Substitutions in a minibinder against a MarR family regulator

The target was a MarR family transcriptional regulator from Rhizobiaceae: MDRPASQRLLIQELLNFSRKLRAHFDALVRQKGLTLPRVRVLYTLLAEDGQTQKALADELEIETPTLVRLLDSMEEQGLIERRALKTDRRAKQIFMTSTGAAVAAEMSVFADHFRDRLLVGMIDGDINGGLAMVRHLLDRLVDMGEGAPDRE

The starting binder was: DDDDDDDDDDEEKRIEGGILKALYVILKRSVRDGKSPEEIREAIQELLSLLSPEVKEVAEKLLERIKGMSIEEIIEFLRKAINKHQGIPVFQ

Backbone model:
Amino acid sequence: MDRPASQRLLIQELLNFSRKLRAHFDALVRQKGLTLPRVRVLYTLLAEDGQTQKALADELEIETPTLVRLLDSMEEQGLIERRALKTDRRAKQIFMTSTGAAVAAEMSVFADHFRDRLLVGMIDGDINGGLAMVRHLLDRLVDMGEGAPDRE
Amino acid sequence: DDDDDDDDDDEEKRIEGGILKALYVILKRSVRDGKSPEEIREAIQELLSLLSPEVKEVAEKLLERIKGMSIEEIIEFLRKAINKHQGIPVFQ
């Protein structure tokens, strides 16, 4: 097994794992009557409630019209509410309802359970080694100037 | 093999982590909006009523720990607790 082949396979398997993990969570959240985009909105609001629609769209890296349609659905489900500013009705702030907060809390518990089961049988050295490897790769991407502000 | 040594404690910590963030969001928003203590209590009670029994039980234990604290003390307690738990979102 040569080094270039191992390097290529490592990157391929990281991508495969990420895709499969995302697909598995999408299926699980659908069982709760949600979709992964809706859960991402709730998690982002957990970090910072009351964001404008523009800021939220930027954070989620989606187009504002796409986010507006998603938020319409979520408001209909009672997960969020929007408040228009009196001086500018287009500058709407997005707030999580108590129902949205409960959903986010339950999904966080569910996600943590899944992660623990996924990692069963891994010793701490394997987990820490994997973390160190991924962090190194992320740091290298920053140094290469891809996807983040340039810094050493 | 199943690694369930102290499994109930680990479960409770995971549940607590999710609840801490939800409470923090509600409380910060309530303070920003100038909500009365009674309105804040109502929002927290609404949250509790929407949780599954297992999650609600942990939430009630957490609320007992902050009983008697001022709103400012509760916010600081929650901030410290969230940093300590360091919630791990699956997809950011």
């Amino acid at each position: 097994m040569d080094r270039p082949a191992s390097q290529r396979l490592l990157i391929q398997e990281l991508l495969n794992f990420s895709r499969k993990l995302r697909a598995h969570f999408d299926a699980l959240v659908r069982q709760k009557g949600l979709t992964l985009p809706r859960v991402r909105v709730l998690y982002t609001l957990l970090a910072e409630d009351g964001q404008t629609q523009k800021a939220l769209a930027d954070e989620l890296e989606i187009e504002t019209p796409t986010l507006v349609r998603l938020l319409d659905s979520m408001e209909e489900q009672g997960l969020i509410e929007r408040r228009a500013l009196k001086t500018d009705r287009r500058a709407k702030q997005i707030f999580m309802t108590s129902t949205g907060a409960a959903v986010a809390a339950e999904m966080s518990v569910f996600a943590d359970h899944f992660r623990d089961r996924l990692l069963v049988g891994m010793i701490d050295g394997d987990i820490n080694g994997g973390l160190a490897m991924v962090r190194h790769l992320l740091d290298r991407l920053v140094d290469m100037g891809e996807g983040a502000p340039d810094r050493e | 093999d199943d690694d369930d040594d102290d499994d109930d404690d680990d479960e409770e910590k995971r549940i607590e982590g999710g609840i801490l963030k939800a409470l923090y969001v509600i409380l910060k928003r309530s303070v920003r909006d100038g909500k009365s203590p009674e309105e804040i209590r109502e929002a927290i009670q609404e949250l509790l009523s929407l949780l599954s029994p297992e999650v609600k039980e942990v939430a009630e234990k957490l609320l007992e720990r902050i009983k008697g604290m001022s709103i400012e003390e509760i916010i600081e307690f929650l901030r410290k607790a969230i940093n300590k738990h360091q919630g791990i979102p699956v997809f950011q």

Every structure and every change in binding described here was computed, and none was measured.

1. With L to H at binder position 47 and V to E at position 90, engagement was predicted to be severely impaired. L47, on the binder's second helix, had rested against target A101 and A102, while V90, in the tail, had no lasting contact. The mutant could not be placed reliably. A polar ring may suit those alanines poorly, though either substitution could have been responsible.

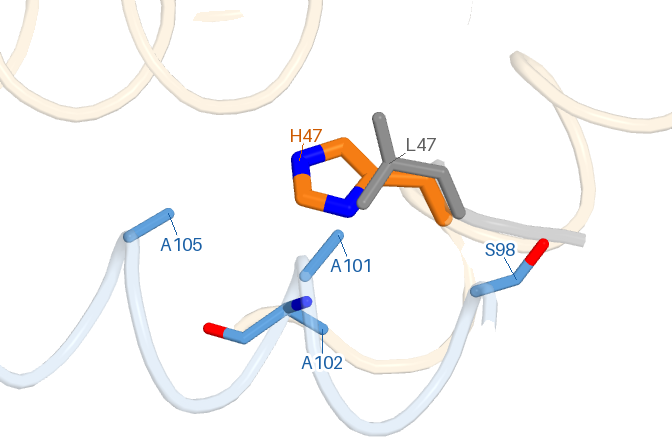
L to H at position 47 beside target S98, A101, A102 and A105, with the old side chain gray, the new one orange and target residues blue. In every panel, a dashed line is a polar contact in that particular model; the text counts only contacts that most of the models share.

2. G to D at position 18, with L to M at position 47, seemed to help predicted binding. On the first helix, G18 had only grazed the target. D18 lay against target S108 and V109 and hydrogen-bonded to the V109 backbone, despite the like charge of target D112 nearby. Flexible M47 kept both alanines and added target S98. Either gain may have offset the packing lost by binder R14 and K21. This mutant became the template, the design on which further substitutions were made.

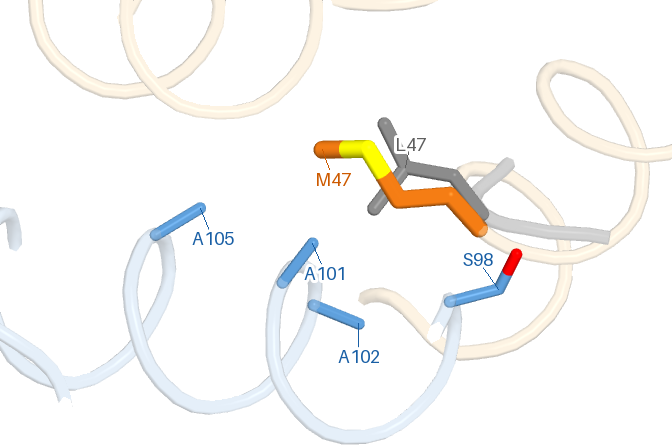
L to M at position 47, with target S98, A101, A102 and A105.

3. With L to M at position 51 and I to F at position 88, the binder was expected to bind far worse. Loop residue L51 had touched target A102 and E106, and I88 had no regular partner. No dependable complex emerged, so the contacts could not explain the loss.

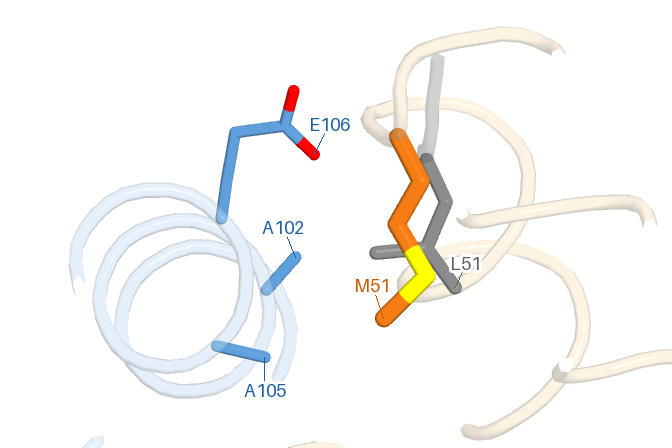
L to M at position 51, with target A102, A105 and E106.

4. Taking on A to W at position 43, M to I at position 47 and F to H at position 91 greatly weakened predicted engagement. The backbone of binder A43 had hydrogen-bonded to target S98, which M47 also touched, and binder F91 had brushed target Y43. The mutant's placement was uncertain. Bulky tryptophan or branched isoleucine might have crowded the close approach to S98, but neither was tested alone.

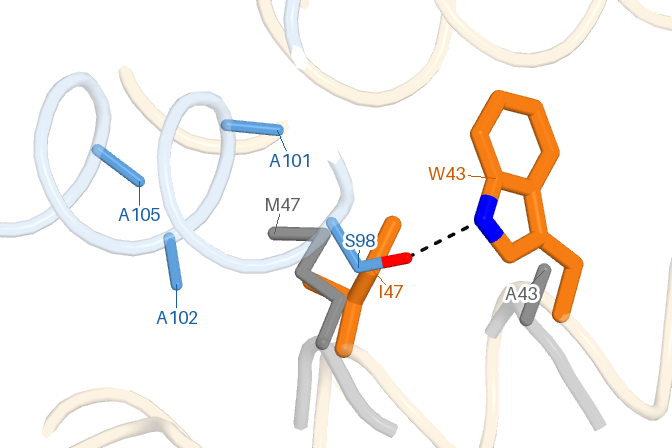
M to I at position 47 and A to W at position 43, with target S98, A101, A102 and A105.

5. R to E at position 29, with F to Y at position 91, seemed to hurt badly in the model. Although near positive target R83, binder R29 had formed a salt bridge with target D49, leaned on F95 and hydrogen-bonded to the M96 backbone. The mutant found no trustworthy position. A shorter, negative side chain would probably forfeit those bonds, though the new hydroxyl at position 91 may also have mattered.

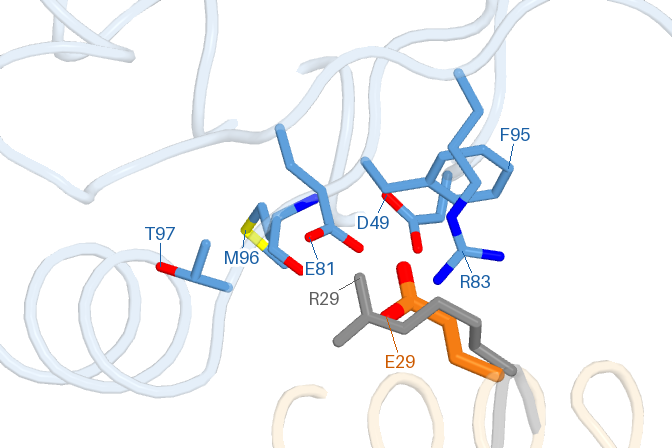
R to E at position 29, laid onto the earlier design's pose, with target D49, E81, R83, F95, M96 and T97.

6. With D to A at position 18 and V to N at position 90, predicted binding was about the same. A18 traded the contacts with target S108 and V109 for one with A105, and binder R14 regained target D112. Position 90 remained peripheral. Losing a hydrogen bond may have been balanced by removing charge repulsion, so aspartate looked dispensable. The template stayed.

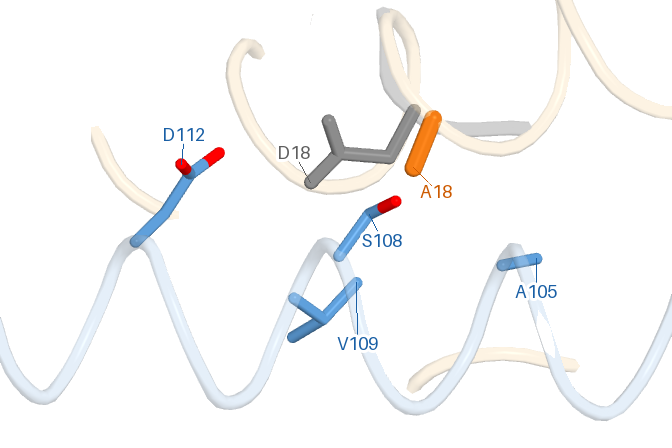
D to A at position 18, with target A105, S108, V109 and D112.

7. When the binder took on S to M at position 52 and E to D at position 54, predicted engagement was impaired. S52 had hydrogen-bonded to target E106 through both backbone and side chain. Methionine, lacking a hydroxyl, kept only the backbone bond, a plausible cost. Position 54 went from skimming target H113 to touching F110, while binder L50 and V55 lost target A102 and E106, respectively.

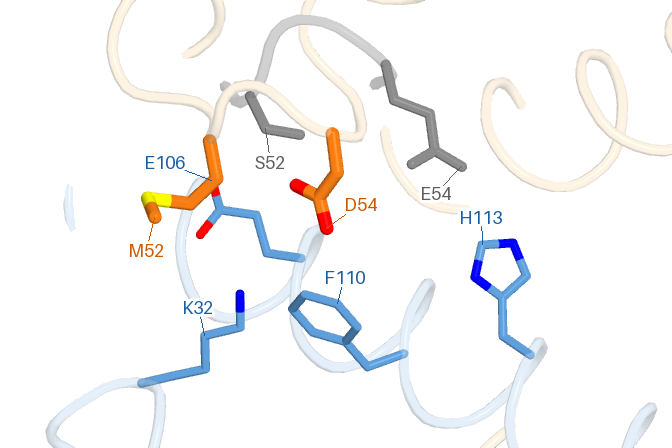
S to M at position 52 and E to D at position 54, with target K32, E106, F110 and H113.

8. A to P at position 22, R to N at position 32 and L to M at position 51 together seemed to help predicted binding. A22 had touched target A101, and P22 added L46 and A105. Its compact ring perhaps filled that nonpolar patch better, although proline usually strains a helix. N32 gave up a faint contact with target F95, and M51 touched its neighbors only lightly. This became the template, suggesting that M51 alone had not sunk the third mutant.

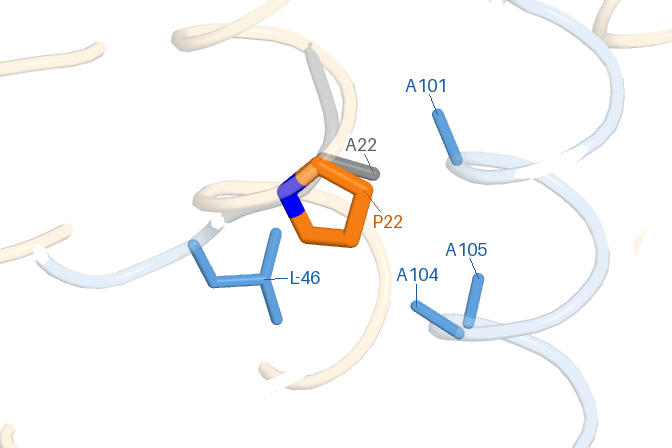
A to P at position 22, with target L46, A101, A104 and A105.

9. With K to F at position 21, I to Y at position 26 and V to K at position 90, the binder was expected to bind worse. The aromatics found no new partners: F21 stayed on target L46, and Y26 on T97, S98 and A101. K90 lost the hold on target F25 and A111 that valine had in this template. Binder P22 also slipped off A101, and D18 lost its hydrogen bond, perhaps because the larger rings displaced the helix.

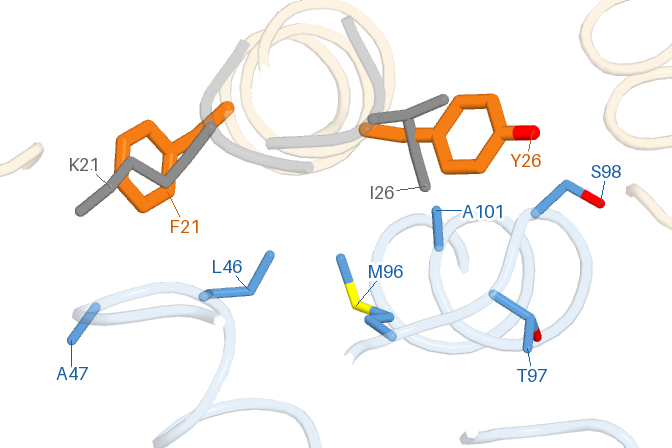
I to Y at position 26 and K to F at position 21, with target L46, A47, M96, T97, S98 and A101.

10. Taking on R to F at position 14 and F to I at position 91 left predicted engagement roughly preserved. F14 gave up the salt bridge to target D116. Binder F91 had nestled among target F25, L36, V39 and Y43, of which I91 kept only Y43. Apparently neither the bridge nor the wider aromatic contact was essential. The template was unchanged.

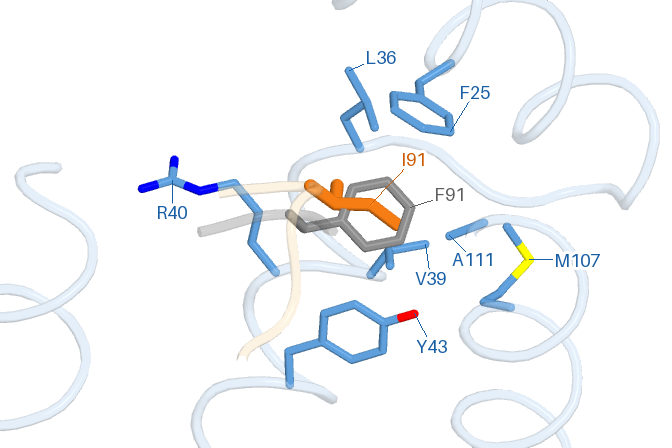
F to I at position 91, with target F25, L36, V39, R40, Y43, M107 and A111.

11. I to V at position 19, with V to W at position 55, seemed to hurt predicted binding greatly. Either residue at position 19 only grazed target A105. On the third helix, W55 kept valine's partners, target E106 and V109, and added F110 and H113, while binder E54 lost its hydrogen bond to H113. The extra contact may have meant crowding, but that hardly established the cause of so large a loss.

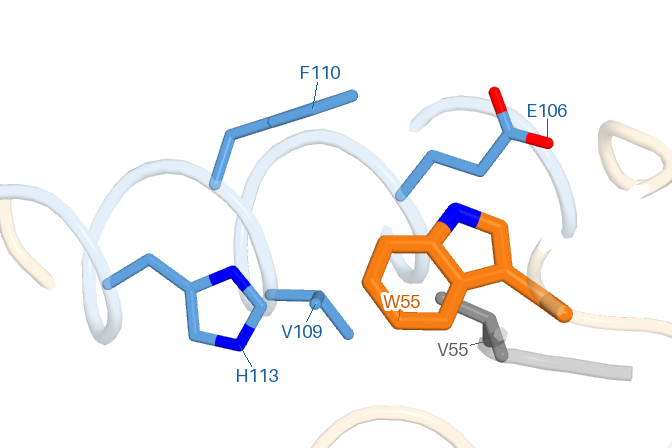
V to W at position 55, with target E106, V109, F110 and H113.

12. With L to A at position 50 and V to P at position 90, the binder was expected to bind better. A50 kept target T99 and released A102, while binder M47 recovered target S98. P90 moved from target F25 and A111 to Y43. A smaller side chain may have let the second helix settle, or proline may have steadied the tail. Both were carried into the new template.

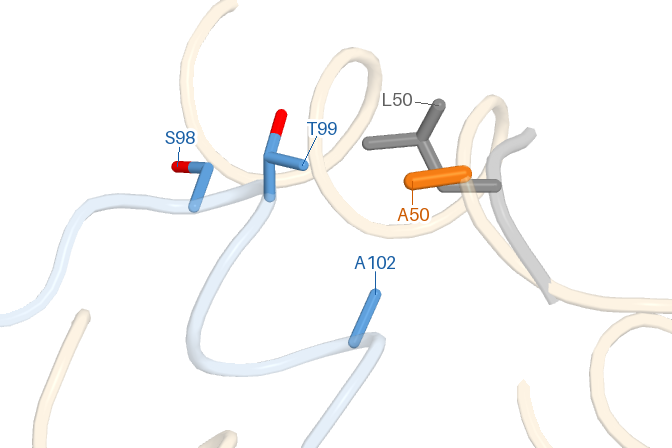
L to A at position 50, with target S98, T99 and A102.

13. Taking on I to K at position 15 and A to I at position 50 impaired predicted engagement. K15 still touched target V109, but brought charge to a nonpolar contact. I50 restored contact with target A102, while binder E11 and K21 lost hydrogen bonds to target H113 and the L46 backbone. The result fitted a preference for a small residue at position 50, without proving it.

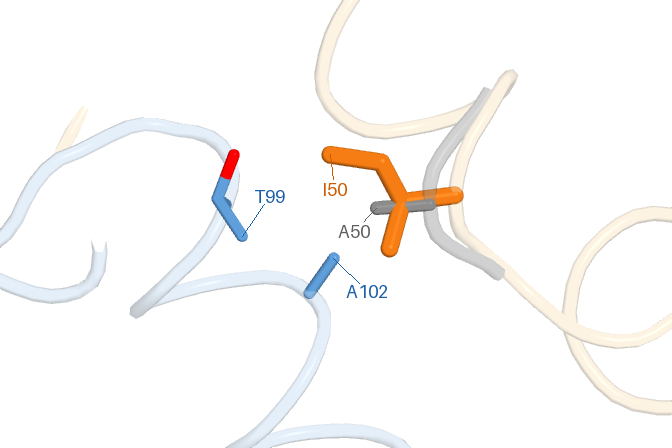
A to I at position 50, with target T99 and A102.

14. M to L at position 51, with Q to L at position 92, seemed to do little to predicted binding. L51 kept target A102 and added E106. Terminal Q92 had hydrogen-bonded to target R40, whereas L92 lay against target F25 and F114, possibly an even exchange of polar for nonpolar contact. Neither substitution was kept.

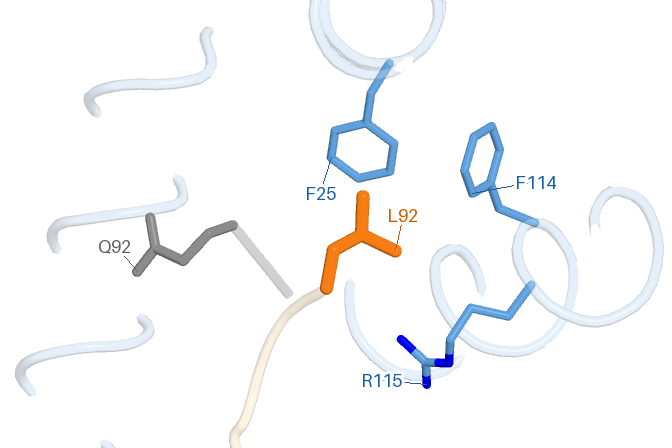
Q to L at position 92, with the old binder laid onto the new pose, beside target F25, F114 and R115.

15. With I to Y at position 15, D to S at position 18 and M to G at position 47, the binder was expected to bind far worse. Y15 kept target V109 and gained D112 and a hydrogen bond to H113. S18 hydrogen-bonded to D112 instead of the V109 backbone. G47, however, lost most of methionine's contact with target S98, A101 and A102, and binder A50 left target T99. Glycine may have both emptied that site and loosened the helix, outweighing the new bonds.

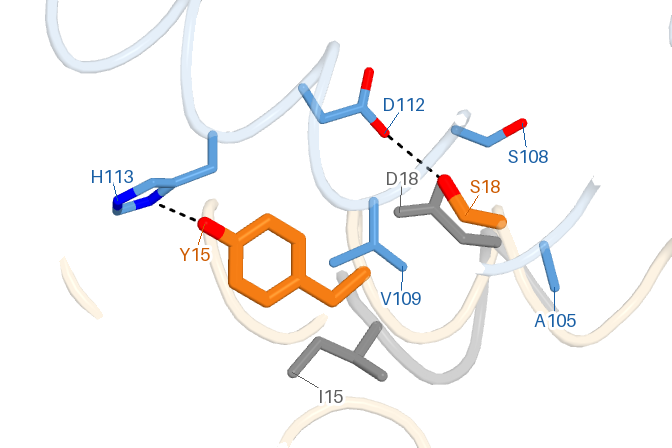
D to S at position 18 and I to Y at position 15, with target A105, S108, V109, D112 and H113.

The best design was therefore the twelfth mutant, carrying D18, P22, N32, M47, A50, M51 and P90. It was predicted to bind far better than the starting binder, with a confidently modelled interface.

Its sequence was: DDDDDDDDDDEEKRIEGDILKPLYVILKRSVNDGKSPEEIREAIQEMLSAMSPEVKEVAEKLLERIKGMSIEEIIEFLRKAINKHQGIPPFQ

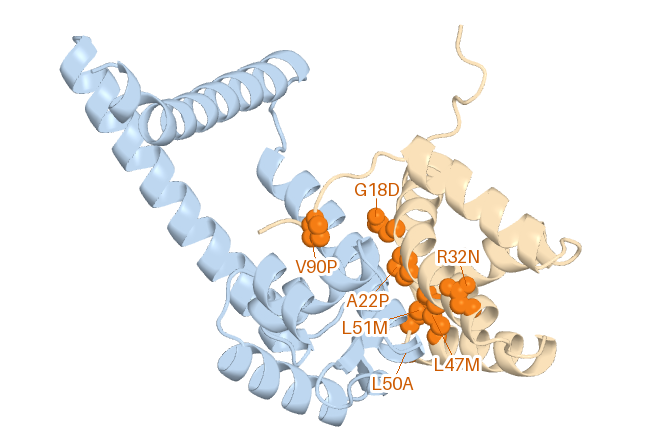
The final complex, with the target pale blue, the binder pale orange and side chains that differ from the start as orange spheres.

What did this target want? Because substitutions always came in groups, the preferences remained inferences. The predictions favored close nonpolar contact along the target helix from S98 to V109: methionine or leucine at binder position 47, compact proline at 22, aliphatic residues at 15, 26 and 55, and probably a small one at 50. Around these, they favored R29 reaching the target M96 backbone and S52 bonding to target E106. Positions 14, 18, 51 and 92 allowed some latitude, and the tail accepted proline at 90 and a nonpolar residue at 91. The predictions argued against histidine, isoleucine or glycine at 47, a charge reversal at 29, added charge at 15 or 90, and large rings at 26, 43 or 55, even where those rings made more contacts.